Scientist: The target is an SRPBCC family protein from Actinomycetota, with this sequence: MPRRSRKSAASPTEVSITIEAPADRLYDIVSDVTKMGRISPECTGGKWLGKAKGPAVDARFKGTNRRGPVFWSTTNRVIEANRGREFSFETQQSGARWRYRFEPASEGGTVVTESHEMFRRRPAVAWVFSTLLLGGAKDHDEEMHAGMRTSLERLKAAAENPAPERRRRFRRSRR

The starting design is a 66-residue minibinder: SIEEVERLERVLAILFSKLKESTDIFLGSEPGSERAREAANDIEMYLQLISSASKMLVEAIKEVMQ

Structure prediction before any mutation:
């Protein structure tokens, strides 16, 4: 009985969570790439490139990543920037497409789905090399799925339990 | 450990090979093209990974020499 895994390399990996917060707020947190390090277990920061000032289709941003003593940069292009509905981007070095979708939950709140899929035949080079450098032979798909769940759990914590007030929390103008 | 030193050296050799591939693409591409830009970004990533691996190798050698 041939039982092949459902093409885990070619199939998207998805994780979902329900968060008690408005979709627009969740989108604003996720799409602020300069603070992406607060959500992702691997990302340490982000920076908009060129003329980009925020999330917009075709905007590019640089991501910085770390796993233990291993670090690397990635270059990303925004594919969808539909506030309160979807933020997605493609990572040039890995050929991966990352998508965050936001949908109403039946009893209020928002269902957030994070997905990863390959849009190009490029291995996840930085992930593979960082794993080899650390001496691991762990299943990439399982570690990625766990990292995606961690990201959504951190997003939930940030949205449902905002930090206590400090000197300055926001600006009147968002421009 | 000796095994860690050997592993890090092997991974470094592969990283240098990838760096060379990306450099060849960059040099063979029209300046300012998307292909050249992507190759330059790949070069940056490989150099960062090489830098990390080099530091790890130095530390691994020091542990062996204790």
């Amino acid at each position: 009985m041939p039982r092949r895994s459902r093409k885990s390399a070619a199939s998207p990996t998805e994780v979902s969570i329900t968060i008690e917060a408005p979709a627009d707020r969740l989108y604003d947190i996720v799409s602020d790439v300069t603070k992406m390090g607060r959500i992702s277990p691997e990302c340490t920061g982000g920076k908009w490139l060129g003329k980009a000032k925020g999330p917009a289709v075709d905007a590019r941003f640089k991501g910085t990543n770390r796993r233990g003593p291993v670090f690397w940069s990635t270059t990303n292009r925004v594919i969808e920037a539909n506030r309160g509905r979807e933020f997605s981007f493609e990572t040039q070095q890995s050929g991966a497409r990352w998508r965050y979708r936001f949908e109403p939950a039946s009893e209020g709140g928002t269902v957030v789905t994070e997905s990863h899929e390959m849009f190009r035949r490029r291995p996840a080079v930085a992930w593979v090399f960082s794993t080899l450098l650390l001496g691991g032979a762990k299943d990439h798909d399982e570690e990625m799925h766990a990292g995606m769940r961690t990201s959504l759990e951190r997003l939930k914590a940030a949205a449902e339990n905002p930090a206590p007030e400090r000197r300055r929390r926001f600006r009147r103008s968002r421009r | 450990s000796i095994e860690e030193v050997e592993r890090l050296e092997r991974v470094l050799a592969i990283l240098f090979s990838k760096l060379k591939e990306s450099t060849d693409i960059f040099l063979g591409s029209e300046p300012g093209s998307e292909r050249a830009r992507e190759a330059a970004n790949d070069i940056e990533m490989y150099l960062q990974l090489i830098s990390s691996a080099s530091k790890m190798l130095v530390e691994a050698i020091k542990e062996v020499m204790q």

Where does it sit?

Colleague: Its two helices lie against target strands carrying Lys62 and Val70 to Ser73, a largely hydrophobic helix beginning near Ala124, and loops bearing Gln92 and Arg122. None of these binders has been made or tested, so every structure and outcome is a prediction. Each step modifies the template, the best design so far.

Scientist: Binder Asp42 hydrogen-bonds to target Gln92 and pairs with Arg122, while binder Glu44 pairs with Lys62. Were the binder to carry aspartate 42 to asparagine and glutamate 44 to arginine, how would it fare?

Colleague: Likely worse than the template. Asn42 keeps the Gln92 bond, but both salt bridges vanish and Arg44 only grazes the target. These basic target residues probably prefer acidic partners.

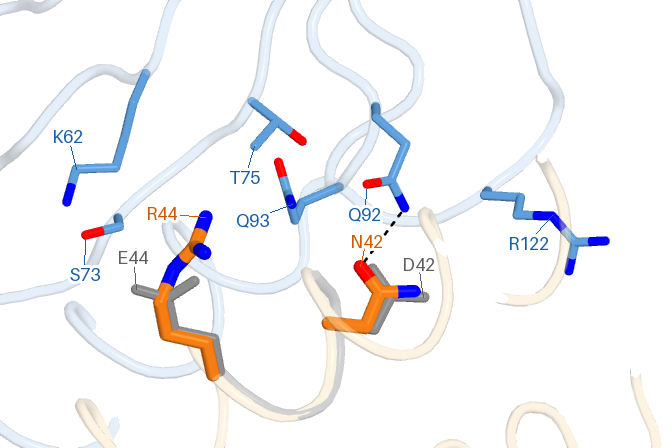
Aspartate 42 to asparagine and glutamate 44 to arginine near target Lys62, Gln92 and Arg122, with old side chains gray, new ones orange and target residues blue. In every panel, a dashed line is a polar contact in that particular model; only those that persist from model to model count as bonds in the text.

Scientist: Binder Ser52 touches target Val70 and bonds to the Phe71 backbone; binder Met56 touches Pro69 and Leu133. Suppose we change serine 52 to asparagine and methionine 56 to isoleucine. Is it a poorer binder?

Colleague: No, it is predicted to be about as good, and the template stays. Asn52 preserves serine's contacts. Ile56 loses target Leu133, but the binder's first helix gains contact with Trp127 and Thr131, perhaps compensating.

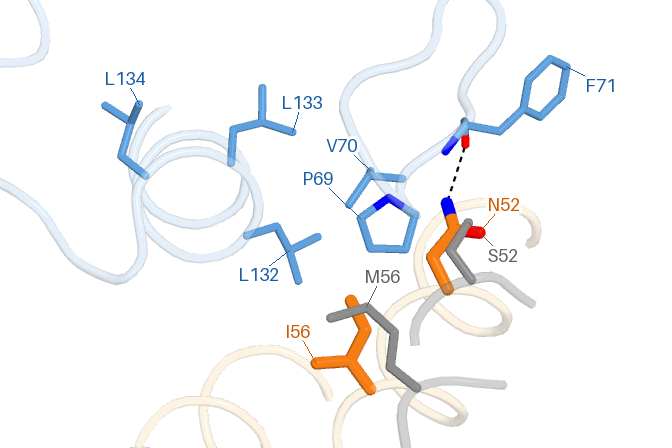
Serine 52 to asparagine and methionine 56 to isoleucine near target Pro69, Val70, Phe71 and Leu133.

Scientist: Binder Glu38 contacts target Gln92 and Arg120, and binder Met45 nestles among Trp72, Gln93, Val125 and Ala126. How is binding affected by glutamate 38 to lysine with methionine 45 to glutamine?

Colleague: Very negatively, in the prediction. No reliable bound arrangement emerges. Reversing a charge near target Arg120 and making a hydrophobic contact polar could both contribute.

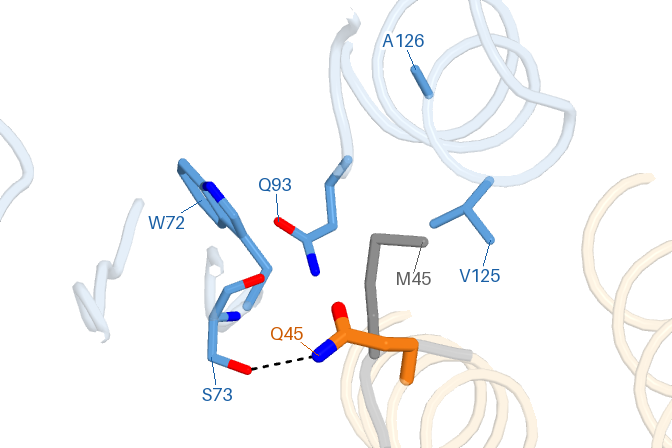
Methionine 45 to glutamine near target Trp72, Gln93 and Val125.

Scientist: Binder Val11 rests against target Phe129, Leu132 and Leu133. How would valine 11 to tyrosine fare alongside glutamate 44 to tryptophan, which replaces the partner of target Lys62?

Colleague: Likely far worse than the template. Tyr11 retains only target Leu132, and Trp44 lies against Ser73 with no salt bridge. The rings may fit poorly, and the lost charge may add to the cost.

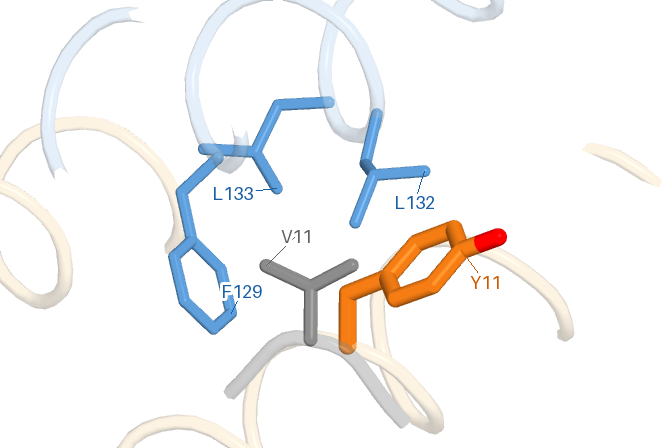
Valine 11 to tyrosine near target Phe129, Leu132 and Leu133.

Scientist: Suppose valine 11 to tyrosine comes instead with serine 52 to isoleucine, at the bond to target Phe71. Would binding be poorer?

Colleague: Yes, it is expected to be far poorer. The binder cannot be placed with confidence, so contacts offer no explanation. Tyrosine is common to both setbacks, but isoleucine also lacks serine's hydrogen-bonding hydroxyl.

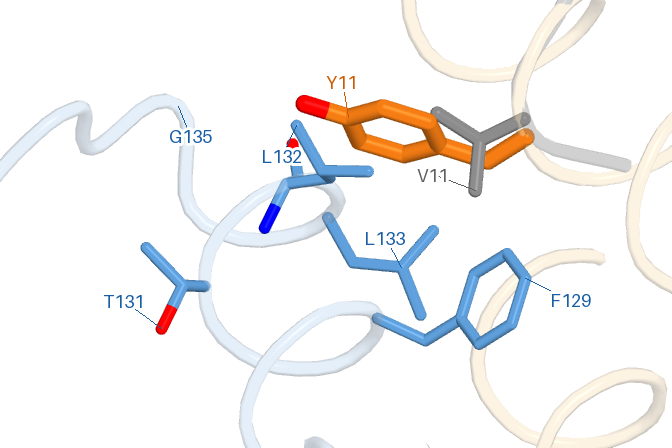
Valine 11 to tyrosine, laid onto the template's pose, near target Phe129, Leu132 and Leu133.

Scientist: What about valine 11 to isoleucine, against that same target helix, with glutamate 44 to arginine, opposite target Lys62?

Colleague: Predicted binding suffers. Ile11 keeps target Leu132 and Leu133 but loses Phe129, and Arg44 makes only glancing contact. The missing salt bridge is again a suspect, though it is not isolated.

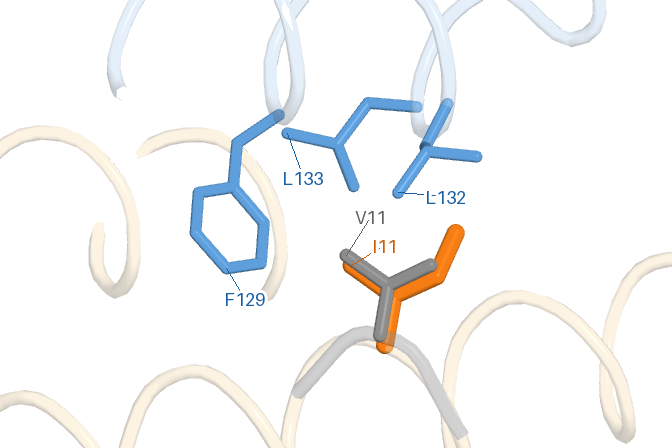
Valine 11 to isoleucine near target Phe129, Leu132 and Leu133.

Scientist: Binder Leu15 touches target Phe129, and binder Tyr46 touches Val125. Were the binder to carry leucine 15 to asparagine and tyrosine 46 to tryptophan, how would it compare?

Colleague: Likely better, and both substitutions enter the template. Trp46 stays on target Val125, while Asn15 just brushes Val128. Binder Arg7 and Val11 shift from target Leu133 toward Thr131, with Val11 also reaching Trp127. The broader ring may cover Val125 better, or the rearrangement may help.

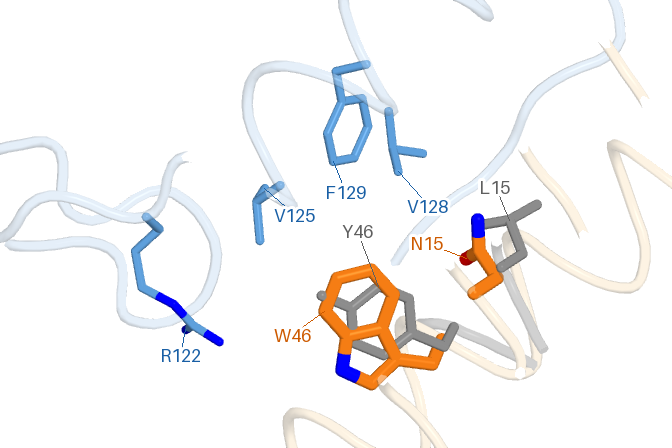
Leucine 15 to asparagine and tyrosine 46 to tryptophan near target Val125, Val128 and Phe129.

Scientist: Suppose the partners of target Arg122 and Lys62 now change, aspartate 42 to asparagine and glutamate 44 to aspartate. Is that a poorer binder?

Colleague: Yes, a much poorer one by prediction, with no dependable placement. Asn42 has no charge, and Asp44 may be too short for target Lys62, so reach could matter as well as charge.

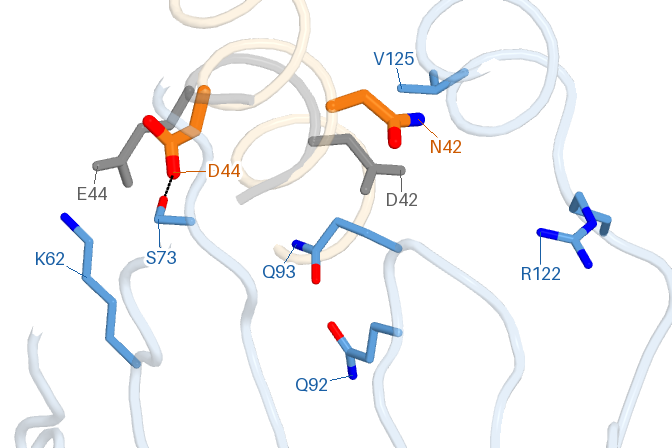
Aspartate 42 to asparagine and glutamate 44 to aspartate near target Lys62, Gln92 and Arg122.

Scientist: Binder Gln48 lies along target Phe71, Trp72 and Ser73, bonding to that serine's backbone and side chain. What is the effect of glutamine 48 to arginine, plus glutamate 44 to isoleucine at the Lys62 bridge?

Colleague: Strongly negative for computed binding, and the complex is uncertain. Isoleucine cannot form the bridge, and arginine probably cannot reproduce an amide that both donates and accepts hydrogen bonds.

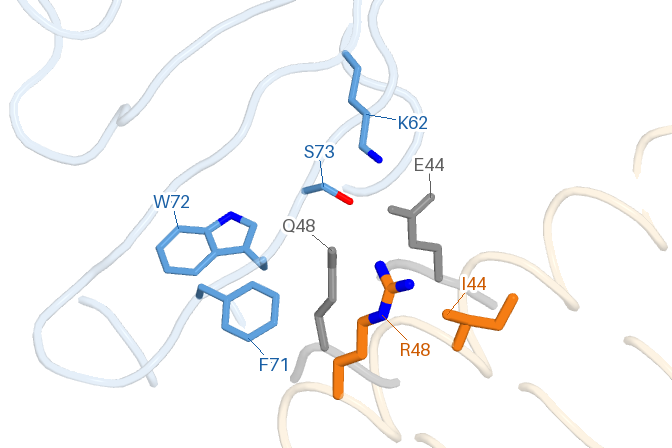
Glutamate 44 to isoleucine and glutamine 48 to arginine near target Lys62, Trp72 and Ser73.

Scientist: Binder Lys18 now touches target Ala124. How would lysine 18 to valine fare with glutamine 48 to glycine, at that same strand contact?

Colleague: Likely worse than the template. Val18 hardly reaches target Ala124, and Gly48 skims Phe71 without bonding to Ser73. Glycine removes the side chain's grip and may also loosen the binder's helix.

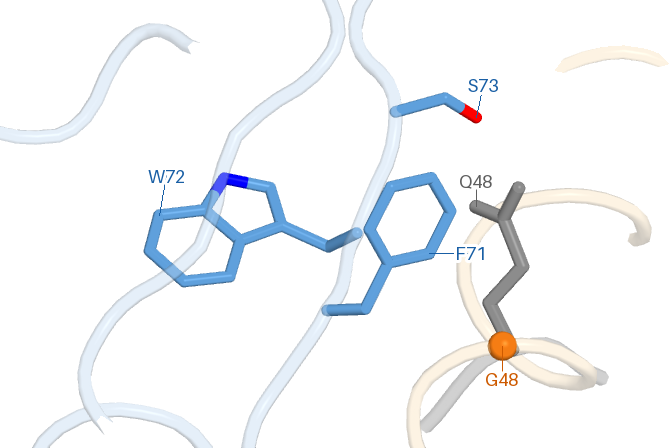
Glutamine 48 to glycine near target Phe71, Trp72 and Ser73.

Scientist: Binder Arg7 leans on target Thr131 and bonds to its backbone, while binder Ser52 still meets Val70 and Phe71. Would arginine 7 to glutamine with serine 52 to arginine make a poorer binder?

Colleague: Yes, probably a far poorer one, as predicted without any trustworthy pose. Gln7 might fall short of the target backbone, or Arg52 might crowd the strand.

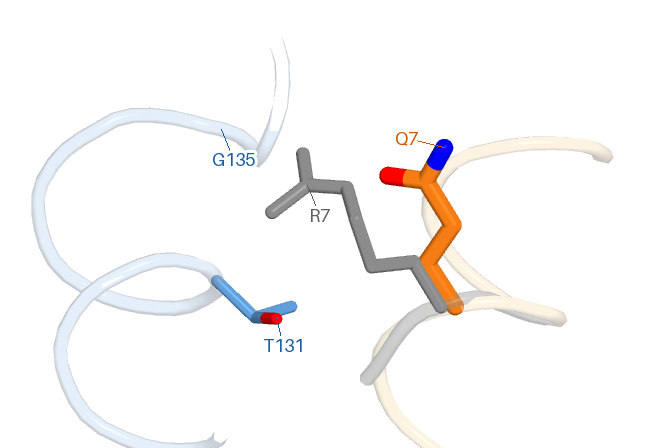
Arginine 7 to glutamine, laid onto the template's pose, near target Thr131 and Gly135.

Scientist: Binder Ile14 touches target Trp127, and binder Asn15 brushes Val128. How is binding affected by isoleucine 14 to valine and asparagine 15 to leucine?

Colleague: Positively, the predictions say, and the template takes both. Val14 keeps target Trp127, the restored Leu15 settles against Val128, and binder Met45 regains Trp72 and Val125. Leucine plausibly suits this hydrophobic surface better, though valine's share is unresolved.

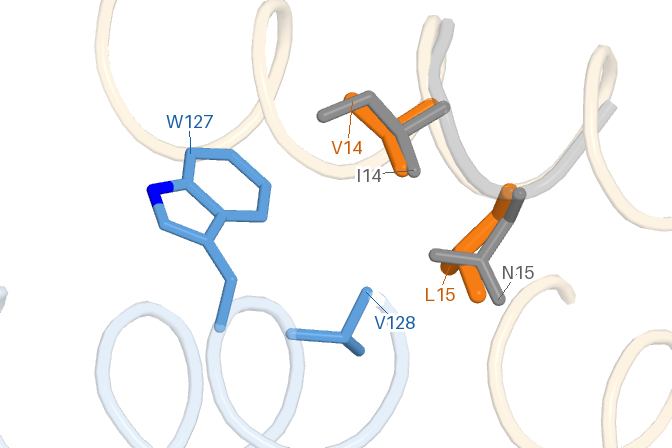
Isoleucine 14 to valine and asparagine 15 to leucine near target Trp127 and Val128.

Scientist: Binder Arg37 sits near the like-charged target Arg60, and binder Met45 contacts Trp72, Gln93, Val125 and Phe129. How would arginine 37 to isoleucine and methionine 45 to isoleucine fare?

Colleague: Likely far worse than the template. Ile37 makes no consistent contact, and Ile45 touches only target Ser73 and Gln93. The shorter, branched side chain seems unable to span strand and helix, outweighing any relief from repulsion.

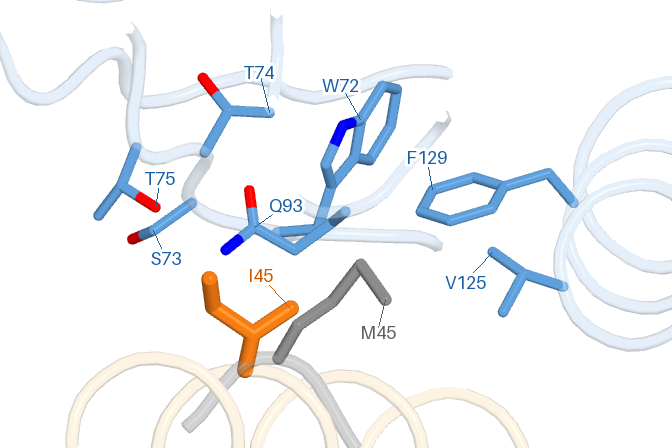
Methionine 45 to isoleucine near target Trp72, Gln93, Val125 and Phe129.

Scientist: Binder Arg10 grazes target Trp127, and binder Lys18 rests on Ala124. Suppose we have arginine 10 to methionine and lysine 18 to valine. Does binding weaken?

Colleague: No, modelled binding is about as good, and the template is unchanged. Met10 lies against target Trp127 while Val18 nearly loses Ala124. The effects may cancel or both be small, which points toward Gly48 as the earlier problem.

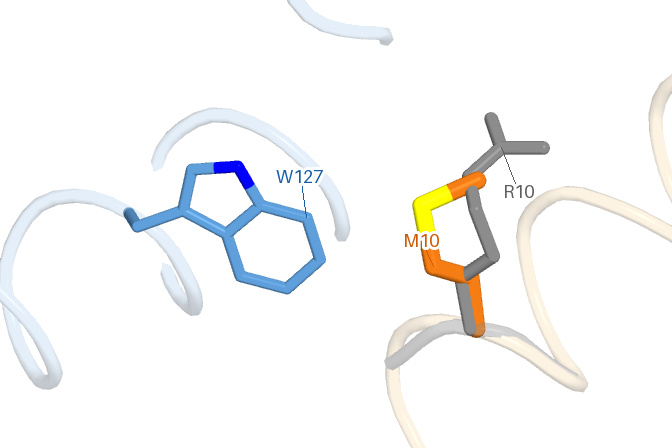
Arginine 10 to methionine near target Trp127.

Scientist: With binder Met45 spanning target strand and helix, and binder Gln48 holding Ser73, what do methionine 45 to asparagine and glutamine 48 to valine do?

Colleague: They sharply reduce predicted binding. Asn45 takes over the bonds to target Ser73 but loses Trp72, Val125 and Phe129, and Val48 touches only Phe71. Those bonds apparently cannot make up for the lost packing.

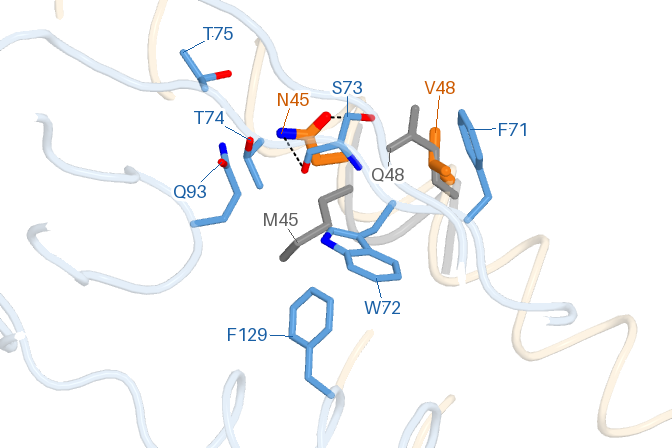
Methionine 45 to asparagine and glutamine 48 to valine near target Phe71, Trp72, Ser73 and Phe129.

Scientist: Which variant ranks highest overall?

Colleague: The one differing from the start by isoleucine 14 to valine and tyrosine 46 to tryptophan. It has a confidently modelled interface and is predicted to bind far better than the start: SIEEVERLERVLAVLFSKLKESTDIFLGSEPGSERAREAANDIEMWLQLISSASKMLVEAIKEVMQ

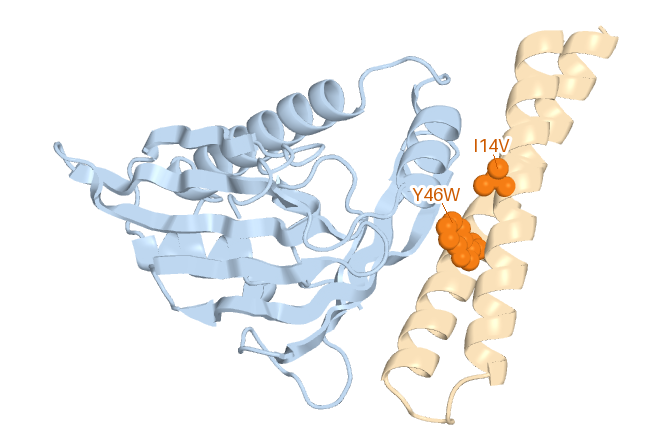
The final complex, with the target pale blue, the binder pale orange and side chains that differ from the start as orange spheres.

Scientist: So what does this target want from a binder?

Colleague: Substitutions come in pairs here, so individual preferences are inferences. On the binder's second helix, the predictions favor a long, flexible hydrophobe at 45, tryptophan at 46 over target Val125, and glutamine at 48 bonding to target Ser73. They favor Asp42 and Glu44 opposite target Arg122 and Lys62, and a small polar residue, serine or asparagine, at 52. On the first helix, they favor modest aliphatic side chains, Val11, Val14 and Leu15, against the target helix, with Arg7 reaching its backbone. Binder positions 10, 18 and 56 look more tolerant. The predictions argue against losing those acids, tyrosine at 11, polar or branched replacements at 45, removing the amide at 48, and bulk at 52.